Q: The target is archaemetzincin from an unclassified Candidatus Bathyarchaeota, and the binder is a nanobody. Both are numbered sequentially along the chains shown.

Target: MIVSVVPVGKVEESILKCVGEALSSAFPRTSYTILGEEVPIPRRAYNPFRRQYRAGLILTRILEVAEALGVDRALGVLDVDIYAPRMNFIFGEAQCPGRAALISLYRLRPEFYGFPRDMRLLKERAVKEAIHEIGHTLGLGHCSNPKCVMAFSLHIGMTDRKHPKFCEACRLEVEKRIREVP

Starting binder: QVQLQESGGGLVQAGGSLRLSCAASGRISSIAAMGWFRQAPGKEREFVATILWSSDFAYYTDSVKGRFTISRDNAKNTVYLQMNSLKPDDTAVYYCAARRSTYGLPTDPEKYDYWGQGTQVTVSS

Computed backbone of the complex, before any changes:
Amino acid sequence: MIVSVVPVGKVEESILKCVGEALSSAFPRTSYTILGEEVPIPRRAYNPFRRQYRAGLILTRILEVAEALGVDRALGVLDVDIYAPRMNFIFGEAQCPGRAALISLYRLRPEFYGFPRDMRLLKERAVKEAIHEIGHTLGLGHCSNPKCVMAFSLHIGMTDRKHPKFCEACRLEVEKRIREVP
Amino acid sequence: QVQLQESGGGLVQAGGSLRLSCAASGRISSIAAMGWFRQAPGKEREFVATILWSSDFAYYTDSVKGRFTISRDNAKNTVYLQMNSLKPDDTAVYYCAARRSTYGLPTDPEKYDYWGQGTQVTVSS
């Protein structure tokens, strides 16, 4: 499986690399690339009343990137605040199943919560959300084990408590679904 | 089942511009993406640009970014390559190509199902 890590807007290169390396480690027979130029955030995705971007409209652009690059998956990495309908915010979104996923660093940053900048913590959080969303592209749902990377994160504390690893059941499902990738 | 016909090639001075056209006919509904390749004398055919058939998203080789623009006109089943700020190194035969699947690298000629005959572009210094 080939995954393209796609900067959507300006994103630190070290985070893109960290995420890509973690994806190749977490998913069997998986390699990554990093798109060498940023993809602009679609202006029509912005909601000025919420001061947030609608994730679904960005996800459509990321699917186009995956198709144009010929990769099995594209993971968009953003640094703007995102939402989905009926949600105050989200950390990421994915097709389940499909070729496109995204994560946002905006609410993963310790600064958002009033703490000093911490790149190690940001990278740890980004890795967990990246693995989670790519898991969705394979058709995995949310896991009831709160330590599984497929556990739903309502807030940052839940992300911090889960591991960047699949539980045994989810790991076996990933192995199965990857054999079905064309 | 799909025929591709390039046009718009020719001789141009360095710094000049050309617009290539590729008209598609036949089973157009089978096309997922279109691309341009080029081949200079004594070199292998190389990827230039691709565009999705149903989207404006395009991807370019590094050496043409900012100078070349690929576009499409669905009403005419035609893809264009606008080439600006041309350099002598852009001299080649330019081939239009079409693919039925978006899986696999757009830079790989073996992923393309249909090919045009080519049009010569010559950039003089």

Structures and binding changes alike are a computational model's predictions, not observations.

The first mutant carries T102H and P106I, both in CDR3. In the start, binder T102 packs on target E67 and hydrogen-bonds to target R99 through both side chain and backbone, while P106 packs on target L69. What's the likely effect?

A: Likely a large loss in predicted binding, so the start remains the running best. The model finds no reliable placement for H102 or I106. Histidine is bulkier than threonine and may not fit the same spot, but the two swaps can't be separated.

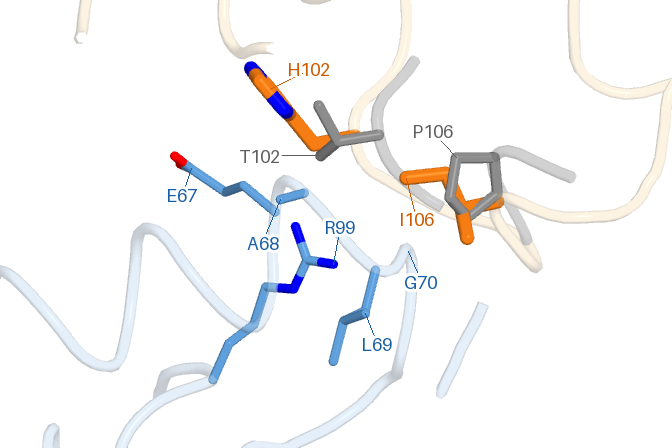
T102H and P106I in close-up, with the old side chains gray, the new ones orange and target residues E67, A68, L69, G70 and R99 blue. In every panel, a dashed line is a polar contact in that particular model; the description keeps to bonds found in a majority of the models.

Q: Next is F57R, in CDR2. F57 packs on V65 and A68 of a target helix. Would the swap leave the binder binding any differently from the running best?

A: Yes, far more weakly, by prediction, and F57 stays. R57 gets no dependable position. The likely reason is that arginine brings a charge to a spot where phenylalanine met apolar side chains.

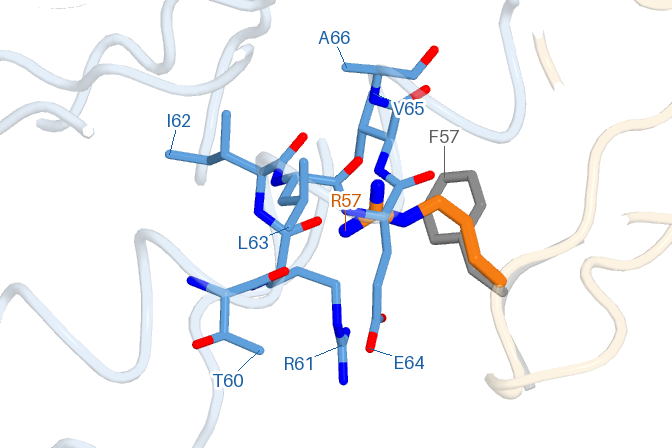
F57R laid onto the earlier design's pose, near target residues R61, E64, V65 and A66.

Q: Evaluate L52F, Y59S and G104D together: better binder, worse binder, or equivalent? In CDR2, L52 packs on target E64, E67 and A68, and Y59 packs on target L69. In CDR3, G104 shares a backbone-to-backbone hydrogen bond with target G70.

A: A much worse binder, the model predicts, so none of the three is kept. No new contact can be trusted. Serine is far smaller than tyrosine and probably covers less of L69, though any of the swaps could be to blame.

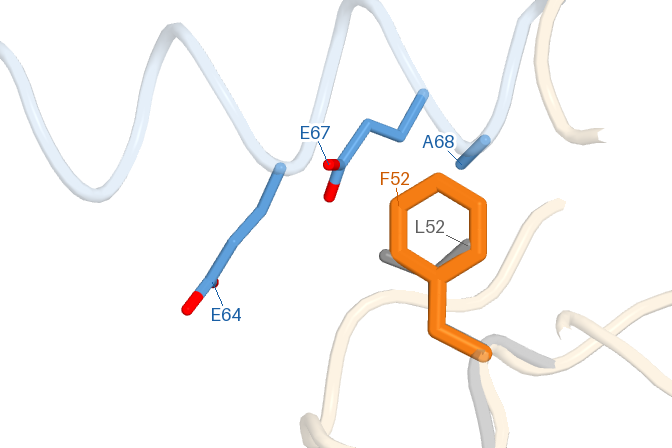
L52F laid onto the earlier design's pose, beside target residues E64, E67 and A68.

Q: Is complex formation favoured or disfavoured by I28T? I28 is in CDR1 and has no steady contact with the target.

A: Neither; predicted formation is essentially unaffected, and the running best keeps I28. T28 has no steady contact either, which probably explains why the change from apolar to polar matters so little.

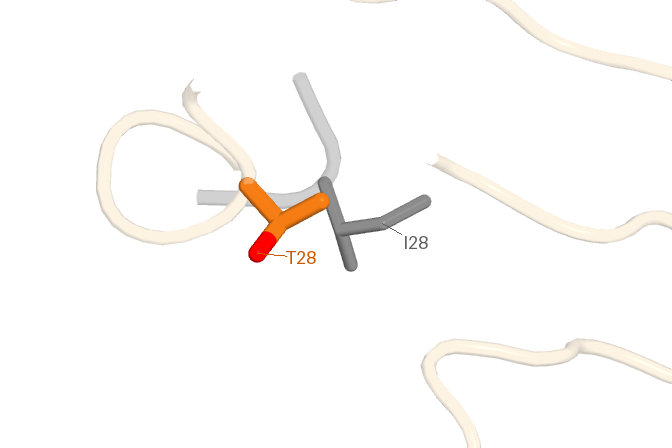
I28T in close-up, with no target residue near enough to be drawn.

Q: Do L52S and S55H, both in CDR2, disrupt the association? L52 lies against target E64, E67 and A68, while S55 packs on target E64 and hydrogen-bonds to it.

A: Yes, the predicted association is badly disrupted, and both swaps are dropped. Neither new side chain is placed with confidence. Serine is smaller and more polar than leucine, so it likely gives up packing on the helix, but S55H may contribute as much.

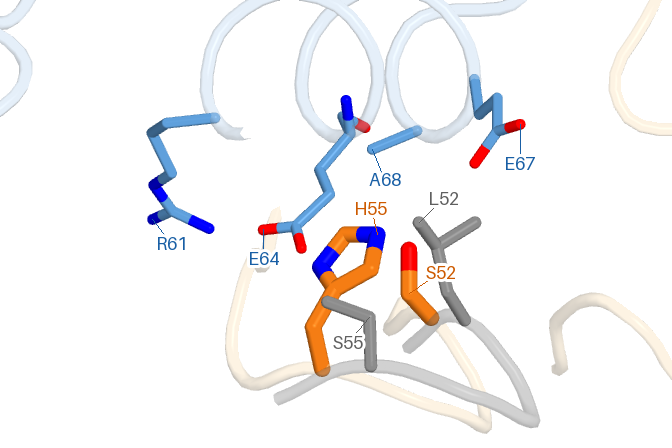
L52S and S55H in close-up, with target residues R61, E64, E67 and A68.

Q: I'm deciding whether to order the S55Y, L105F variant. S55 makes the packing and hydrogen bond with target E64; L105, in CDR3, has only marginal contact with target L69 and G70. Does it bind better or worse than the running best?

A: Worse; predicted binding drops sharply, and the running best is unchanged. The model can't settle either new residue. Both swaps add an aromatic ring, and the extra bulk may be hard to fit, but the pair doesn't show which one matters.

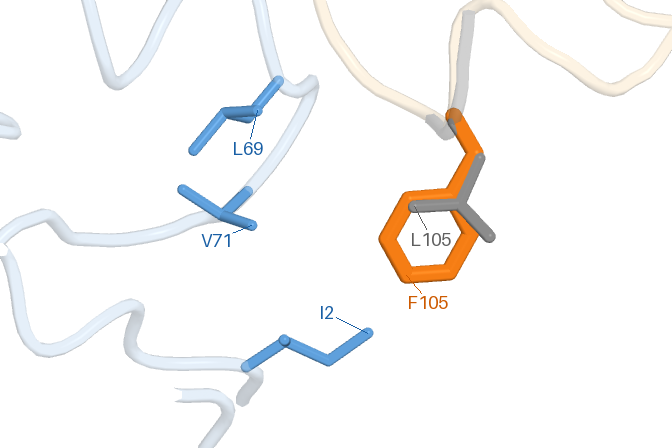
L105F in close-up, with target residues I2, L69 and V71.

Q: What's the likely effect of T102I with L105F? T102 packs on target E67 and bonds to target R99 through side chain and backbone. L105 only grazes L69 and G70.

A: Likely a large loss in predicted binding; neither swap is carried forward. The new contacts are unresolved. Isoleucine's side chain can't hydrogen-bond, so that link to target R99 is presumably gone, though L105F could also be costly.

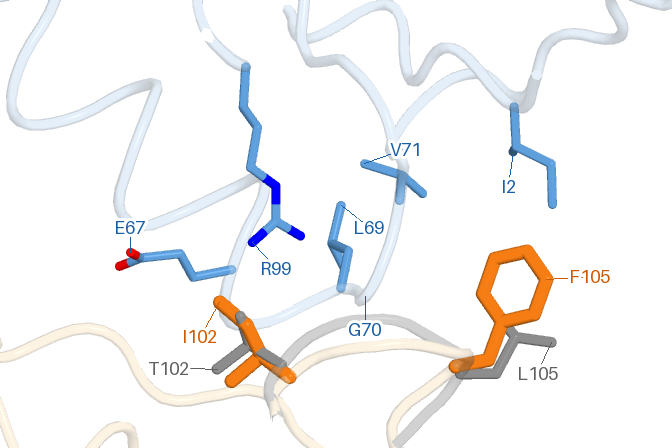
T102I and L105F laid onto the earlier design's pose, near target residues E67, L69, G70 and R99.

Q: Would F57L plus Y103Q leave the binder binding any differently? F57 packs on target V65 and A68; Y103, in CDR3, packs on target R99 and P182.

A: Yes, more weakly, by prediction, so both aromatics stay. The model gives no firm position for L57 or Q103. Each swap removes an aromatic ring, which may reduce packing, but their shares of the loss are unknown.

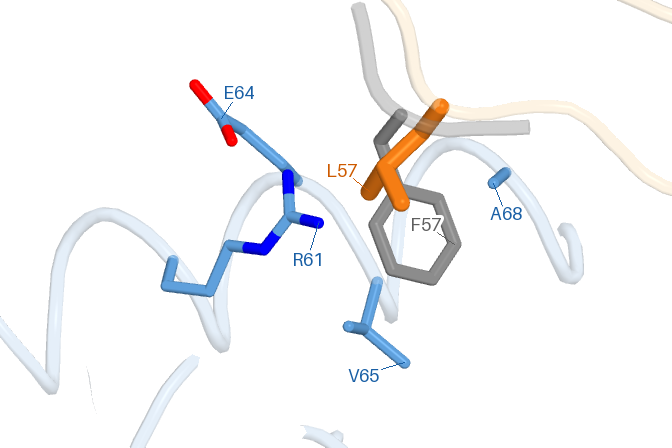
F57L in close-up, with target residues R61, E64, V65 and A68.

Q: Evaluate A32K, M34V and Y103R: better, worse, or equivalent? A32 and M34 are in CDR1 without steady target contacts, and Y103 packs on target R99 and P182.

A: A better binder, the model predicts, and all three swaps enter the running best. R103 still packs on target R99, although it sits near the like charges of target R73 and R99. Elsewhere, binder D56 gains a salt bridge with target R61. That pairing of opposite charges may help, but no single swap can claim the gain.

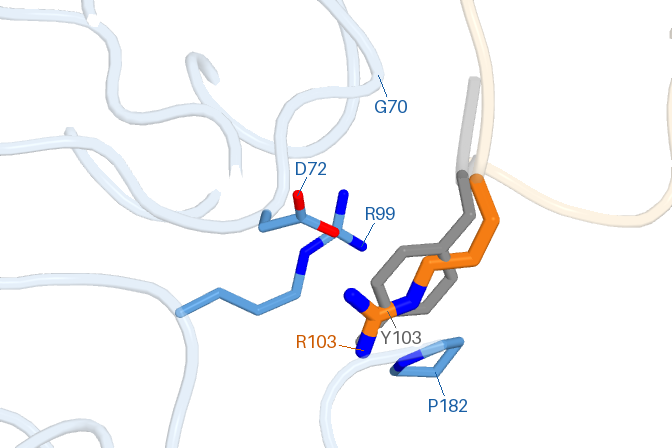
Y103R in close-up, with target residues G70, D72, R99 and P182.

Q: Starting from that new version, is complex formation favoured or disfavoured by F57H with R103K? F57 now packs on target R61, V65 and A68; R103 packs on target R99.

A: Strongly disfavoured, in the model's prediction, so F57 and R103 remain. Neither replacement is placed reliably. Lysine keeps the positive charge, whereas histidine is more polar than phenylalanine and may suit V65 and A68 less well. The pair leaves that untested.

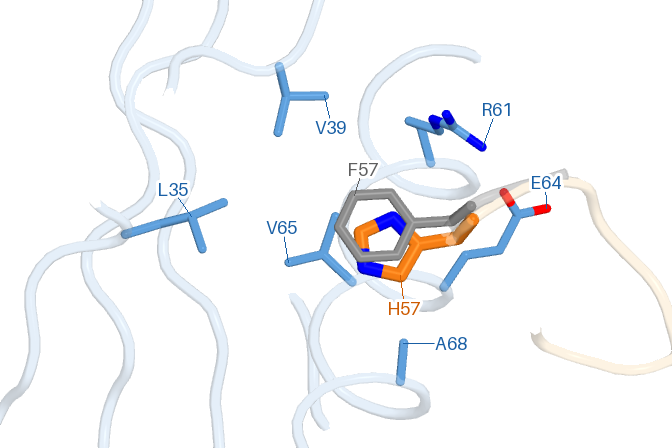
F57H laid onto the earlier design's pose, near target residues L35, V39, R61, E64, V65 and A68.

Q: Do S55R and R103Q disrupt the association? S55 packs on and hydrogen-bonds to target E64, and R103 packs on target R99.

A: Yes, predicted association is weakened, and both swaps are left out. The binder settles in a different pose: R55 makes only slight contact with target L69 and G70, and Q103 with target I34 and G36. R55 could in principle pair with the negative E64, but the model shows no such contact. With the whole pose moved, the cause can't be pinned on one residue.

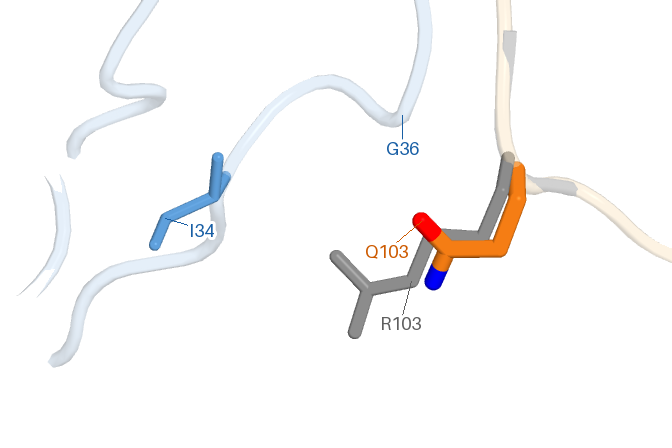
R103Q, with the old binder laid onto the new pose, near target residues I34 and G36.

Q: I'm deciding whether to order G104A, a single swap. G104 shares a backbone-to-backbone hydrogen bond with target G70. Better or worse than the running best?

A: Better; predicted binding improves, and A104 joins the running best. The G70 bond is lost, leaving A104 only lightly in contact with target L69 and G70. In exchange, binder R99 gains a side-chain hydrogen bond to the backbone of target A68, and R103 is no longer close to target R73. Those shifts may outweigh the lost bond.

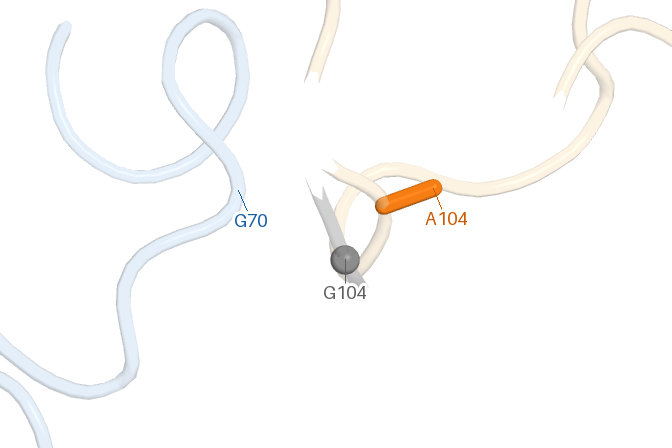
G104A in close-up, with target residue G70.

Q: What's the likely effect of P106I alone? P106 packs on target L69.

A: Likely a large loss in predicted binding, so P106 stays. I106 still packs on L69 and even gains a backbone-to-backbone hydrogen bond with it, while S55 no longer packs on target E64. That lost packing may contribute, but the contacts don't really explain so large a drop.

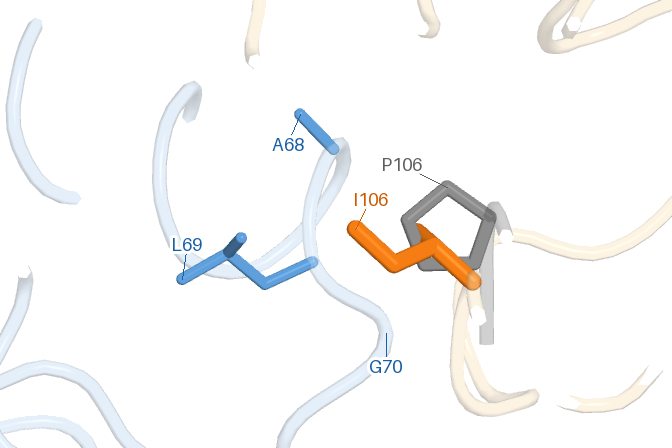
P106I in close-up, with target residues A68, L69 and G70.

Q: Would F57S, T102V and A104V together leave the binder binding any differently? F57 packs on target R61, V65 and A68; T102 packs on E67 and bonds to target R99; A104 lightly meets L69 and G70.

A: Yes, far more weakly, by prediction, and all three are rejected. The pose shifts, leaving S57 faintly near G70, V102 near L69, and V104 near L35, E37 and L69. Serine is too small to replace phenylalanine's packing, a plausible part of the loss, but the three effects are tangled.

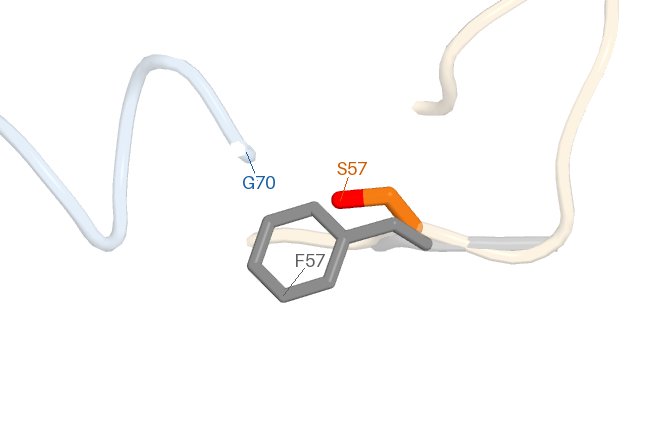
F57S, with the old binder laid onto the new pose, near target residue G70.

Q: Evaluate A104G with P106A: better, worse, or equivalent? A104 has slight contact with target L69 and G70, and P106 packs on L69.

A: A better binder, the model predicts; both swaps are carried forward. G104 recovers its backbone-to-backbone bond with G70, and A106 forms another with L69 while still packing on it. These bonds may outweigh R103's return to the like-charged R73. Which swap matters more is unresolved.

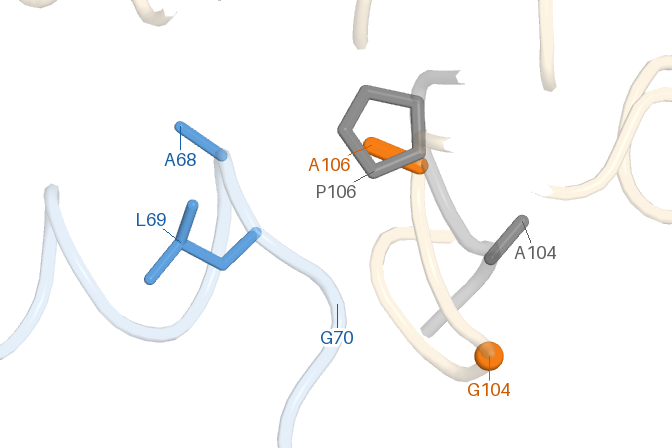
A104G and P106A in close-up, with target residues A68, L69 and G70.

Q: Is complex formation favoured or disfavoured by T102V alone? T102 packs on target E67 and bonds to target R99 through side chain and backbone.

A: Disfavoured, by prediction, so T102 stays. V102 keeps the packing on E67 and the backbone bond to R99 but loses the side-chain bond. Valine's side chain can't hydrogen-bond, which is the likely reason.

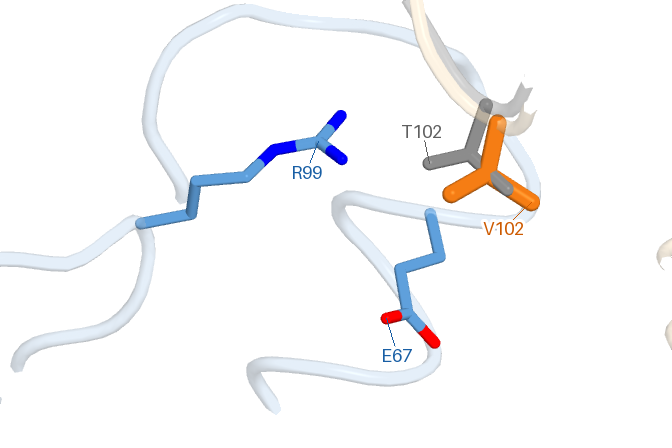
T102V in close-up, with target residues E67 and R99.

Q: Which design finishes best, and what does this target want from a binder?

A: The best is the one carrying A32K, M34V, Y103R and P106A, with G104 back to glycine. Its predicted binding is far stronger than the start's.

Final binder: QVQLQESGGGLVQAGGSLRLSCAASGRISSIKAVGWFRQAPGKEREFVATILWSSDFAYYTDSVKGRFTISRDNAKNTVYLQMNSLKPDDTAVYYCAARRSTRGLATDPEKYDYWGQGTQVTVSS

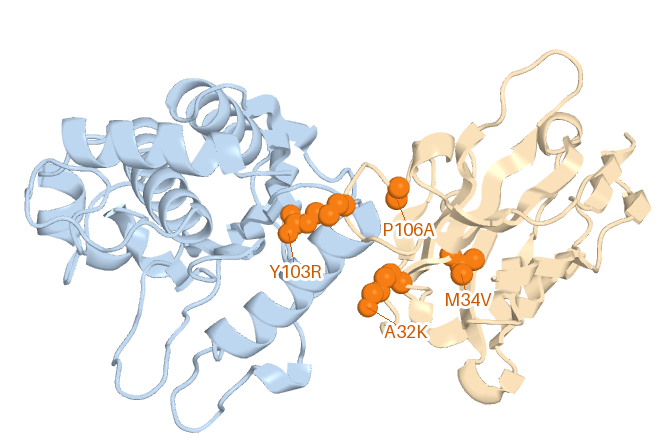
The whole final complex, with the target pale blue, the binder pale orange and the side chains that differ from the start as orange spheres.

The predictions favor a binder that covers the target helix from R61 to L69 and also reaches G70 and R99. At 57, they favor phenylalanine against R61, V65 and A68: arginine alone fails, and leucine, histidine and serine fail in company. At 102, they favor threonine, small and able to hydrogen-bond to target R99; valine alone costs binding.

At 106, alanine appears in a gain and isoleucine alone is a large loss, so a small residue looks safer against L69. Position 104 depends on its surroundings: alanine helps beside P106, yet glycine returns in the gain with A106. L52 and S55 are best kept against E64 and its neighbours, though their swaps were never tested alone. The same doubt covers Y59S and L105F.

An acidic D56 suits target R61. R103 belongs to a winning set despite nearby positive charges, so its own value is uncertain. I28 looks free to vary. Above all, avoid charge at 57 and isoleucine at 106.